The starting design is a 65-residue minibinder whose three helices lie against an anti-sigma factor antagonist from Actinomycetes, possibly a single domain of that protein.

Target sequence: MSTTAGFAATAFPSQPWESHTARFTAHRGATAAVVSASGELDASNANQLADYVVRCAASTKSLVVDLSGVEFFGTAGFSALHTINVRCAGADVRWAVVPSHAVSRLLRICDPDKTLPIAESVTEGLADNEEPRRLLQLIAQSR

Starting binder sequence: DEEIPEEILRELKSEGPERFIKSFENNIKFLKKIYSSEKVKEKLERFYKSAKRIKKLLKKALKKN

This is the structural model for those sequences.
């Protein structure tokens, strides 16, 4: 029996998603996927970003959304990050977002409690997804 | 003295706050239909809280302009 519950069997994207203002690409490794976005994230493309990311998440347990190339990030993009956060939790996918300056500026105001998982780089995001908090907690408790 | 990001001000000029709020609510409603686990409930609650915060920021921006 090969029926998979949850996400439908969705093919990992083999081609970029492009519009006049934004471009999304993806790379899948053995244990993780990285989705990169560039350009402007607004109401015209934010839902498409969330959908693209969810397609990438269907075949992995670890995901980094690299927004370091994003030059505009509005409230529609912020809503997409929360959608991704919920959907990754539902699929048991660990994830992090790498912000650009524009994304960081919006998150500082709109997510002051830092509820979304932020990493400074793709490498850091991948490492964070391997449960670094448990190790740090054990070290802190030993004092 | 209000810390309204320029990105939000640009959105208000082009779309108005009602379209953003409706989009937020539609996304949350869809996710509630699909997911019921305890982890998802917490993330959805954070999403609701964030939507309320953005509504307040949008209202402040409209009052100043």
């Amino acid at each position: 029996m090969s029926t998979t519950a949850g996400f439908a069997a969705t093919a990992f994207p083999s081609q970029p998603w492009e519009s006049h203002t934004a471009r999304f690409t993806a790379h899948r490794g053995a244990t993780a996927a990285v989705v990169s976005a560039s350009g402007e994230l607004d109401a015209s493309n934010a839902n498409q970003l969330a959908d693209y990311v969810v397609r990438c998440a269907a075949s992995t347990k670890s995901l980094v959304v690299d927004l370091s190339g994003v030059e505009f990030f509005g409230t529609a993009g912020f809503s997409a990050l929360h959608t991704i956060n919920v959907r990754c939790a539902g699929a048991d996918v660990r994830w992090a977002v790498v912000p650009s300056h524009a994304v960081s500026r919006l998150l500082r105001i709109c997510d002051p409690d830092k509820t979304l998982p932020i990493a400074e780089s793709v490498t850091e995001g991948l490492a964070d997804n391997e449960e670094p908090r448990r190790l740090l907690q054990l070290i802190a408790q030993s004092r | 003295d209000e810390e309204i990001p320029e990105e939000i001000l640009r959105e208000l000029k082009s779309e108005g706050p009602e379209r953003f709020i409706k989009s937020f609510e539609n996304n949350i409603k869809f996710l509630k239909k699909i997911y019921s686990s305890e982890k998802v409930k917490e993330k959805l609650e954070r999403f609701y809280k964030s939507a309320k915060r953005i509504k307040k920021l949008l209202k402040k921006a409209l009052k100043k302009n």

All structures and effects on binding are computational predictions, not measurements. Binder helix 1 runs past target residues F72 to A76, helix 2 crosses the target helix bearing S79, T83 and R87, and helix 3 extends from target A89 past H82 to I109. Each design is built on and compared with the template, the best design so far. Substitutions are always in the binder, and target residues are marked as such.

L31F, in helix 2, is predicted to destabilize the complex. The ring meets target T83, V86 and R87 just as leucine does, while binder L57 loses its contact with target I109. The extra bulk finds no new partner and may shift how the binder sits.

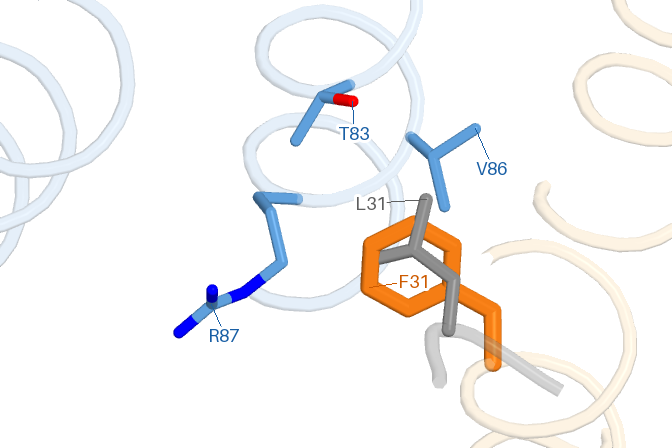
L31F with target T83, V86 and R87, showing the old side chain in gray, the new one in orange and target residues in blue. The close-ups each come from a single predicted structure, whose polar contacts are dashed; some don't hold up in repeat predictions, and the text doesn't count them.

With E15M, in the loop after helix 1, predicted affinity is lower. Glutamate only grazes target A43, whereas methionine rests against it. The closer contact does not explain the loss.

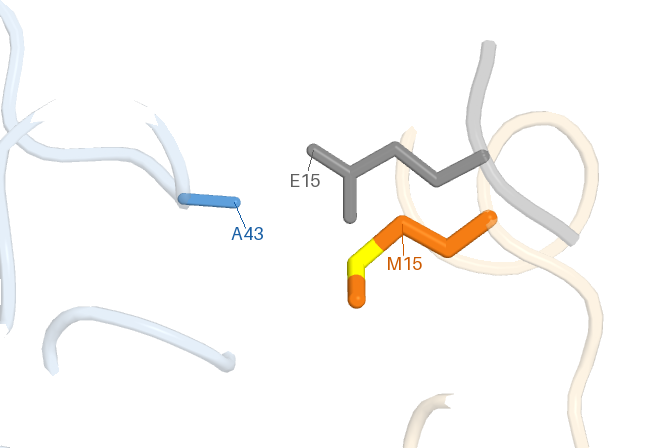
E15M with target A43.

E7A, in helix 1, is predicted to stabilize the complex, and this design becomes the template. Glutamate contacts target F72 and F73 and forms a salt bridge with target R105, whereas alanine keeps only F72. Binder I8 and L57 also lose contacts, and binder Y35 its hydrogen bond to target R87. These losses do not account for a gain, but a small, helix-favoring residue may fit better beside the target's aromatic loop.

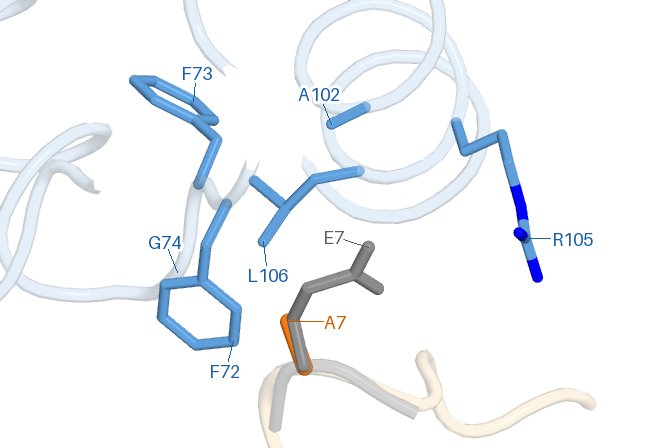
E7A with target F72, F73 and R105.

L57A, in helix 3, gives a much lower predicted affinity. In the template, leucine only brushes target I109 and C110, and alanine has no persistent contact at all. The penalty is large for so light a touch, so leucine may also support the binder's own helical packing.

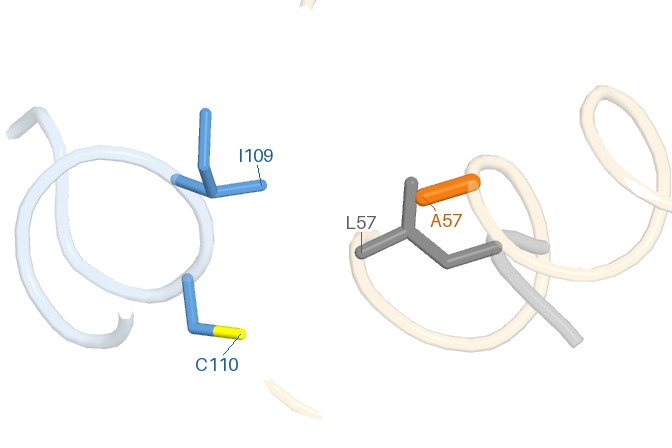
L57A with target I109 and C110.

V40A, early in helix 3, leaves predicted affinity essentially unchanged and is not retained. Valine sits against target V86 and A89, which alanine merely skims, and binder Y35 regains its hydrogen bond to target R87. Valine's bulk appears dispensable at this edge.

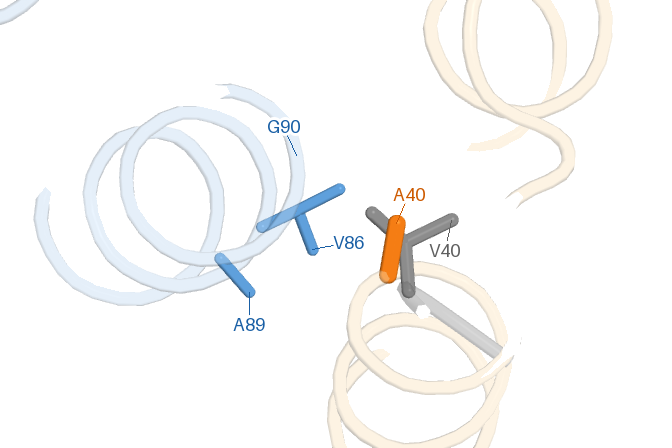
V40A with target V86, A89 and G90.

Together, S14I in helix 1 and K64E in helix 3 raise predicted affinity, and both enter the template. Neither position has a lasting target contact before or after, although the hydrogen bond from binder Y35 to target R87 returns. The effect may be indirect, through helix stability or overall charge, and cannot be assigned to either substitution alone.

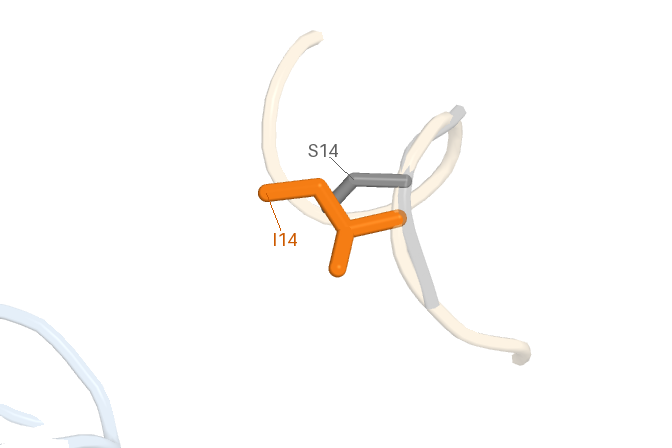
S14I, with no target residue near enough to be shown.

I54L, in helix 3, is predicted to destabilize the complex. Isoleucine fits against target T75, F78 and C110, but leucine retains only T75. Binder Y35 loses its hydrogen bond, while binder E11 gains contact with target F72. Since the two side chains are isomers, this largely nonpolar patch seems to select for shape.

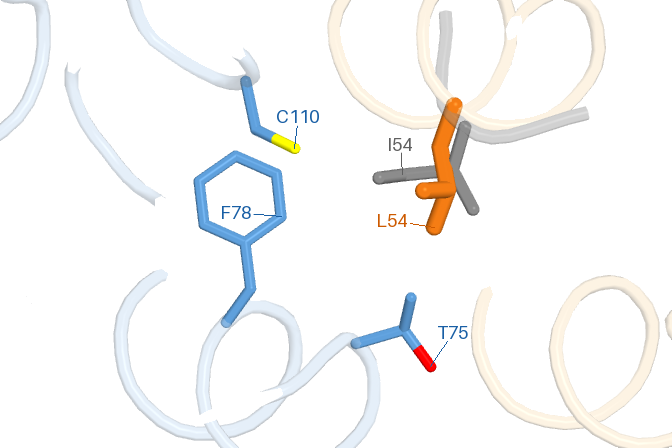
I54L with target T75, F78 and C110.

With R46Q, also in helix 3, predicted affinity is higher, and the substitution is carried forward. Glutamine lies against target T115 as arginine does. Nearby, binder V40 gains contact with target V86 and binder K43 loses target A89. A shorter, neutral side chain may suit this rim, though the contacts offer no clear cause.

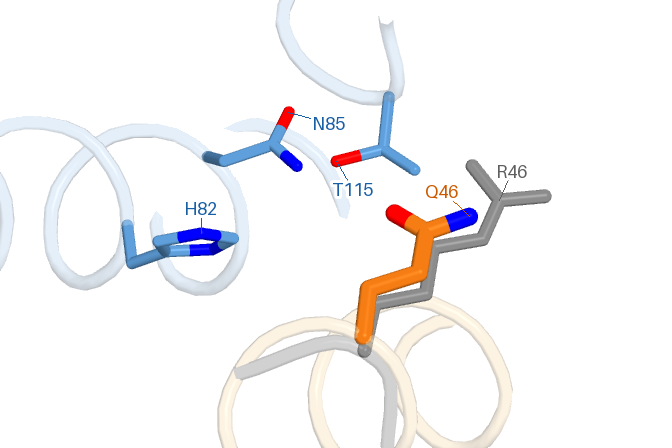
R46Q with target H82, N85 and T115.

F47Y, in the middle of helix 3, makes no appreciable difference to predicted affinity, so the template keeps phenylalanine. Both rings contact target S79, H82 and T83, and tyrosine adds hydrogen bonds to S79 and T83. These may only repay the cost of taking its hydroxyl out of water.

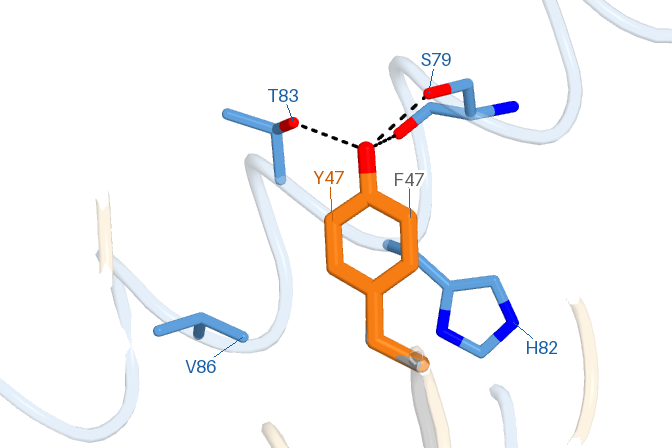
F47Y with target S79, H82 and T83.

For I34E, in helix 2, predicted affinity is about the same, and the template stands. A nonpolar contact with target R87 becomes a salt bridge, while binder Y35 loses its hydrogen bond to that arginine. The changes plausibly cancel.

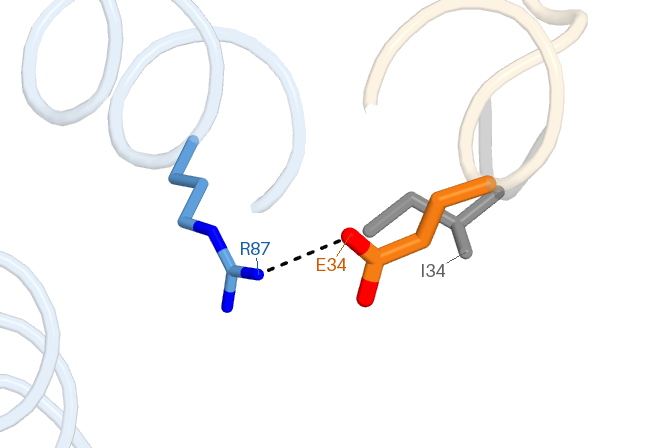
I34E with target R87.

A7V is predicted to destabilize the complex severely. Valine touches target F72 as alanine does, and binder E11 and E15 gain contacts with target A76 and A43, respectively, so lost contacts are not the explanation. Valine's branched side chain is less suited to a helix and may displace helix 1, consistent with alanine also outperforming glutamate here.

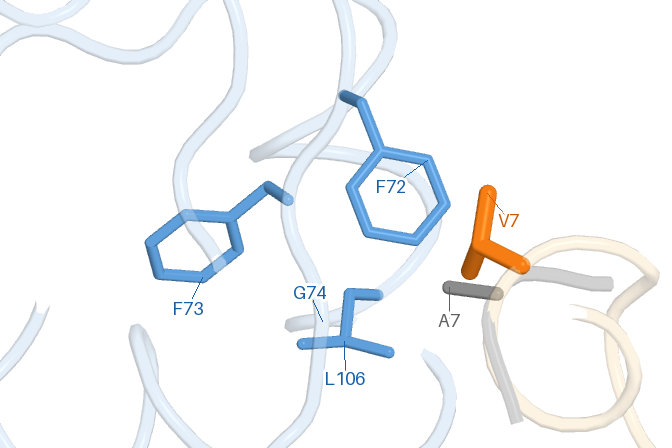
A7V with target F72, F73, G74 and L106.

F47L lowers predicted affinity sharply. Phenylalanine spans target S79, H82 and T83, whereas leucine reaches only H82, and a new hydrogen bond from binder N27 to target T83 does not compensate. Given that tyrosine is tolerated, this face of the target helix appears to need a broad aromatic ring.

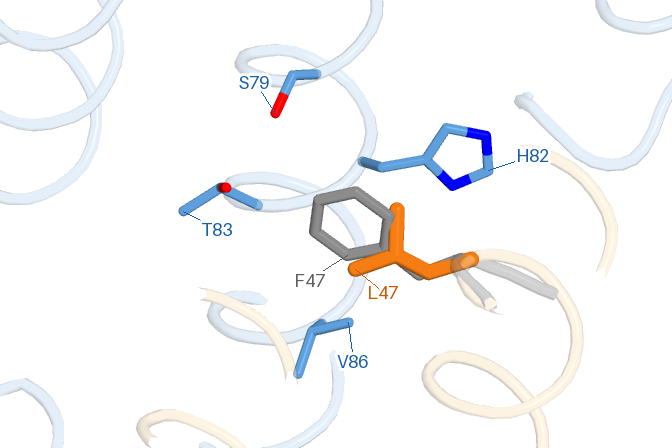
F47L with target S79, H82 and T83.

With E11D, in helix 1, predicted affinity is far lower. Glutamate lies along target G74 and T75 and hydrogen-bonds to the backbone and side chain of T75, at the start of a helix, where exposed amides welcome a negative charge. Aspartate keeps those bonds and adds others to the backbone of target A43 and A76, but trades the close fit along G74 and T75 for contact with A43. Binder V40 also loses target V86, suggesting that the shorter side chain pulls the binder out of position.

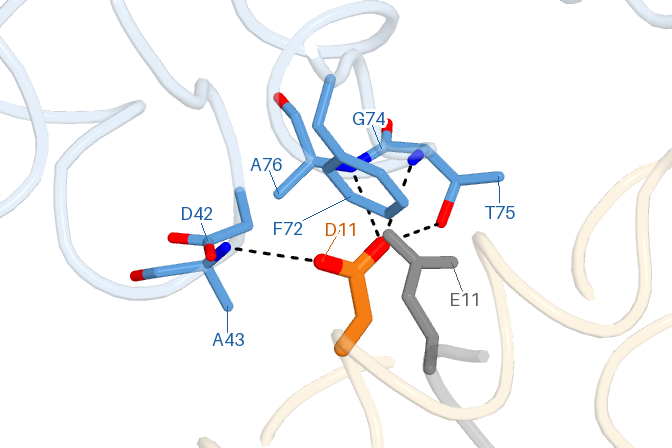
E11D with target A43, G74, T75 and A76.

R10K, in helix 1, has little effect on predicted affinity and is not adopted. Lysine preserves the contact with target F72 but gives up arginine's salt bridge to target E40, which therefore seems to contribute little.

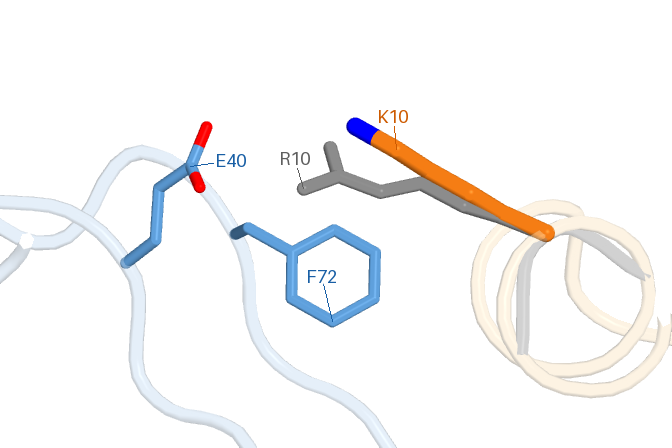
R10K with target E40 and F72.

Combining E11D with F47Y is predicted to destabilize the complex greatly. Aspartate still hydrogen-bonds to target T75 but no longer lies along it or G74. Tyrosine bonds to the backbone of target S79, while its ring retains only target H82, and binder F24 loses target T75 and F78. The single substitutions point to E11D as the main cause.

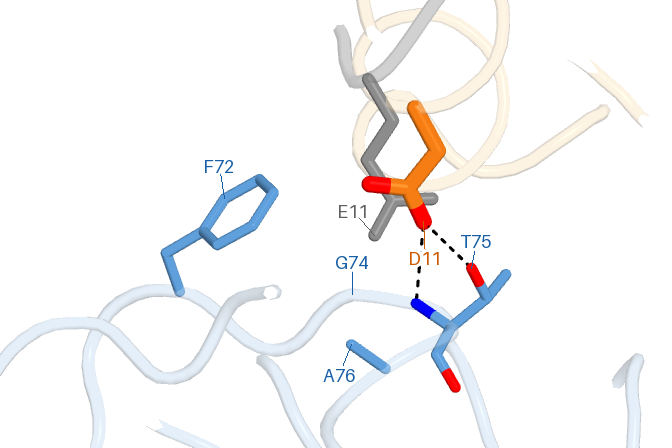
E11D in the paired design, with target G74, T75 and A76.

E11Q lowers predicted affinity. Glutamine still touches and hydrogen-bonds to target T75, but loses the bond to its backbone and the contact with target G74. Binder I8 and F24 lose target T75, despite new contacts nearer the binder's N-terminus. Taken with E11D, this suggests that both the charge and the reach of glutamate matter.

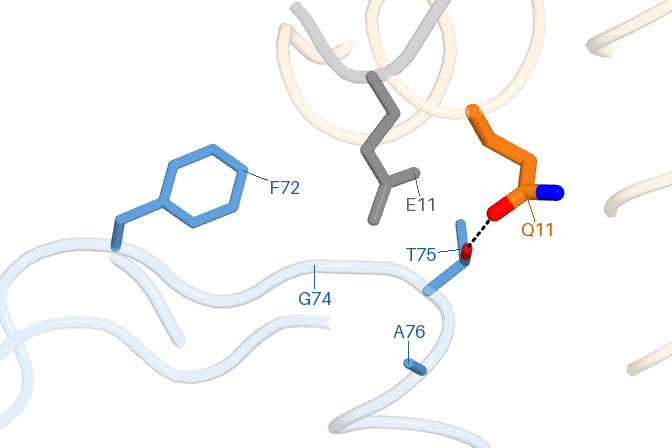
E11Q with target G74, T75 and A76.

Pairing I34E with F47Y leaves predicted affinity about level, and neither is kept. Glutamate makes no stable target contact, where isoleucine meets target R87. Tyrosine hydrogen-bonds to target S79 and T83, with its ring still against S79 and H82. As in the single substitutions, added polarity brings no evident benefit.

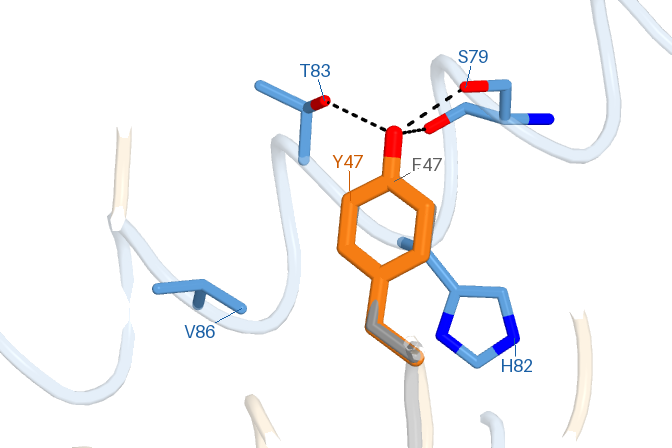
F47Y in the paired design, with target S79, H82 and T83.

P5F in the N-terminal loop and Q46Y in helix 3 together give a much lower predicted affinity. Proline rests on target I109, whereas phenylalanine finds no lasting partner, and binder I4 takes up contact with target L106 and I109. Tyrosine keeps glutamine's contact with target T115. Binder I8 loses target T75, and binder F24 loses target F78. A rearranged N-terminus may contribute, but neither substitution is tested alone.

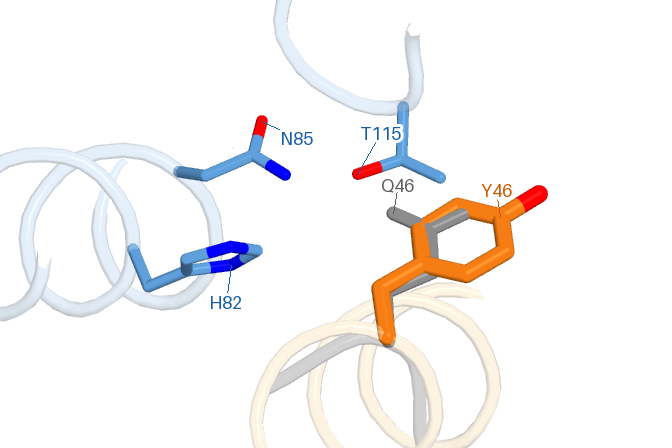
Q46Y with target H82, N85 and T115.

The best design overall carries E7A, S14I, R46Q and K64E, and its predicted affinity is far higher than that of the starting design. Its interface is modelled with confidence.

Final binder sequence: DEEIPEAILRELKIEGPERFIKSFENNIKFLKKIYSSEKVKEKLEQFYKSAKRIKKLLKKALKEN

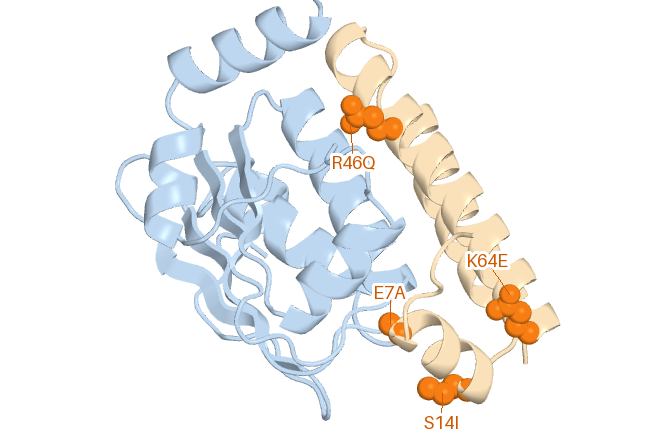
The final complex, with the target in pale blue, the binder in pale orange and the side chains that differ from the start as orange spheres.

The predictions favor a binder that grips the target helix beginning at T75. On the binder, this means glutamate at position 11 to engage the start of that helix, an aromatic ring at 47 across target S79, H82 and T83, and isoleucine at 54 against target T75, F78 and C110. They also favor alanine at 7 beside target F72, leucine at 31 and 57, and glutamine over arginine at 46. Binder I14 and E64 help as a pair, without lasting target contact, while positions 10, 34 and 40 tolerate the substitutions tried.

The predictions disfavor side chains larger than alanine at 7, a shortened or neutral one at 11, methionine at 15, phenylalanine at 31, leucine at 47 or 54, truncation at 57, and P5F combined with Q46Y. Extra hydrogen bonds and salt bridges do not by themselves raise predicted affinity in these designs, and side-chain fit appears to count for more.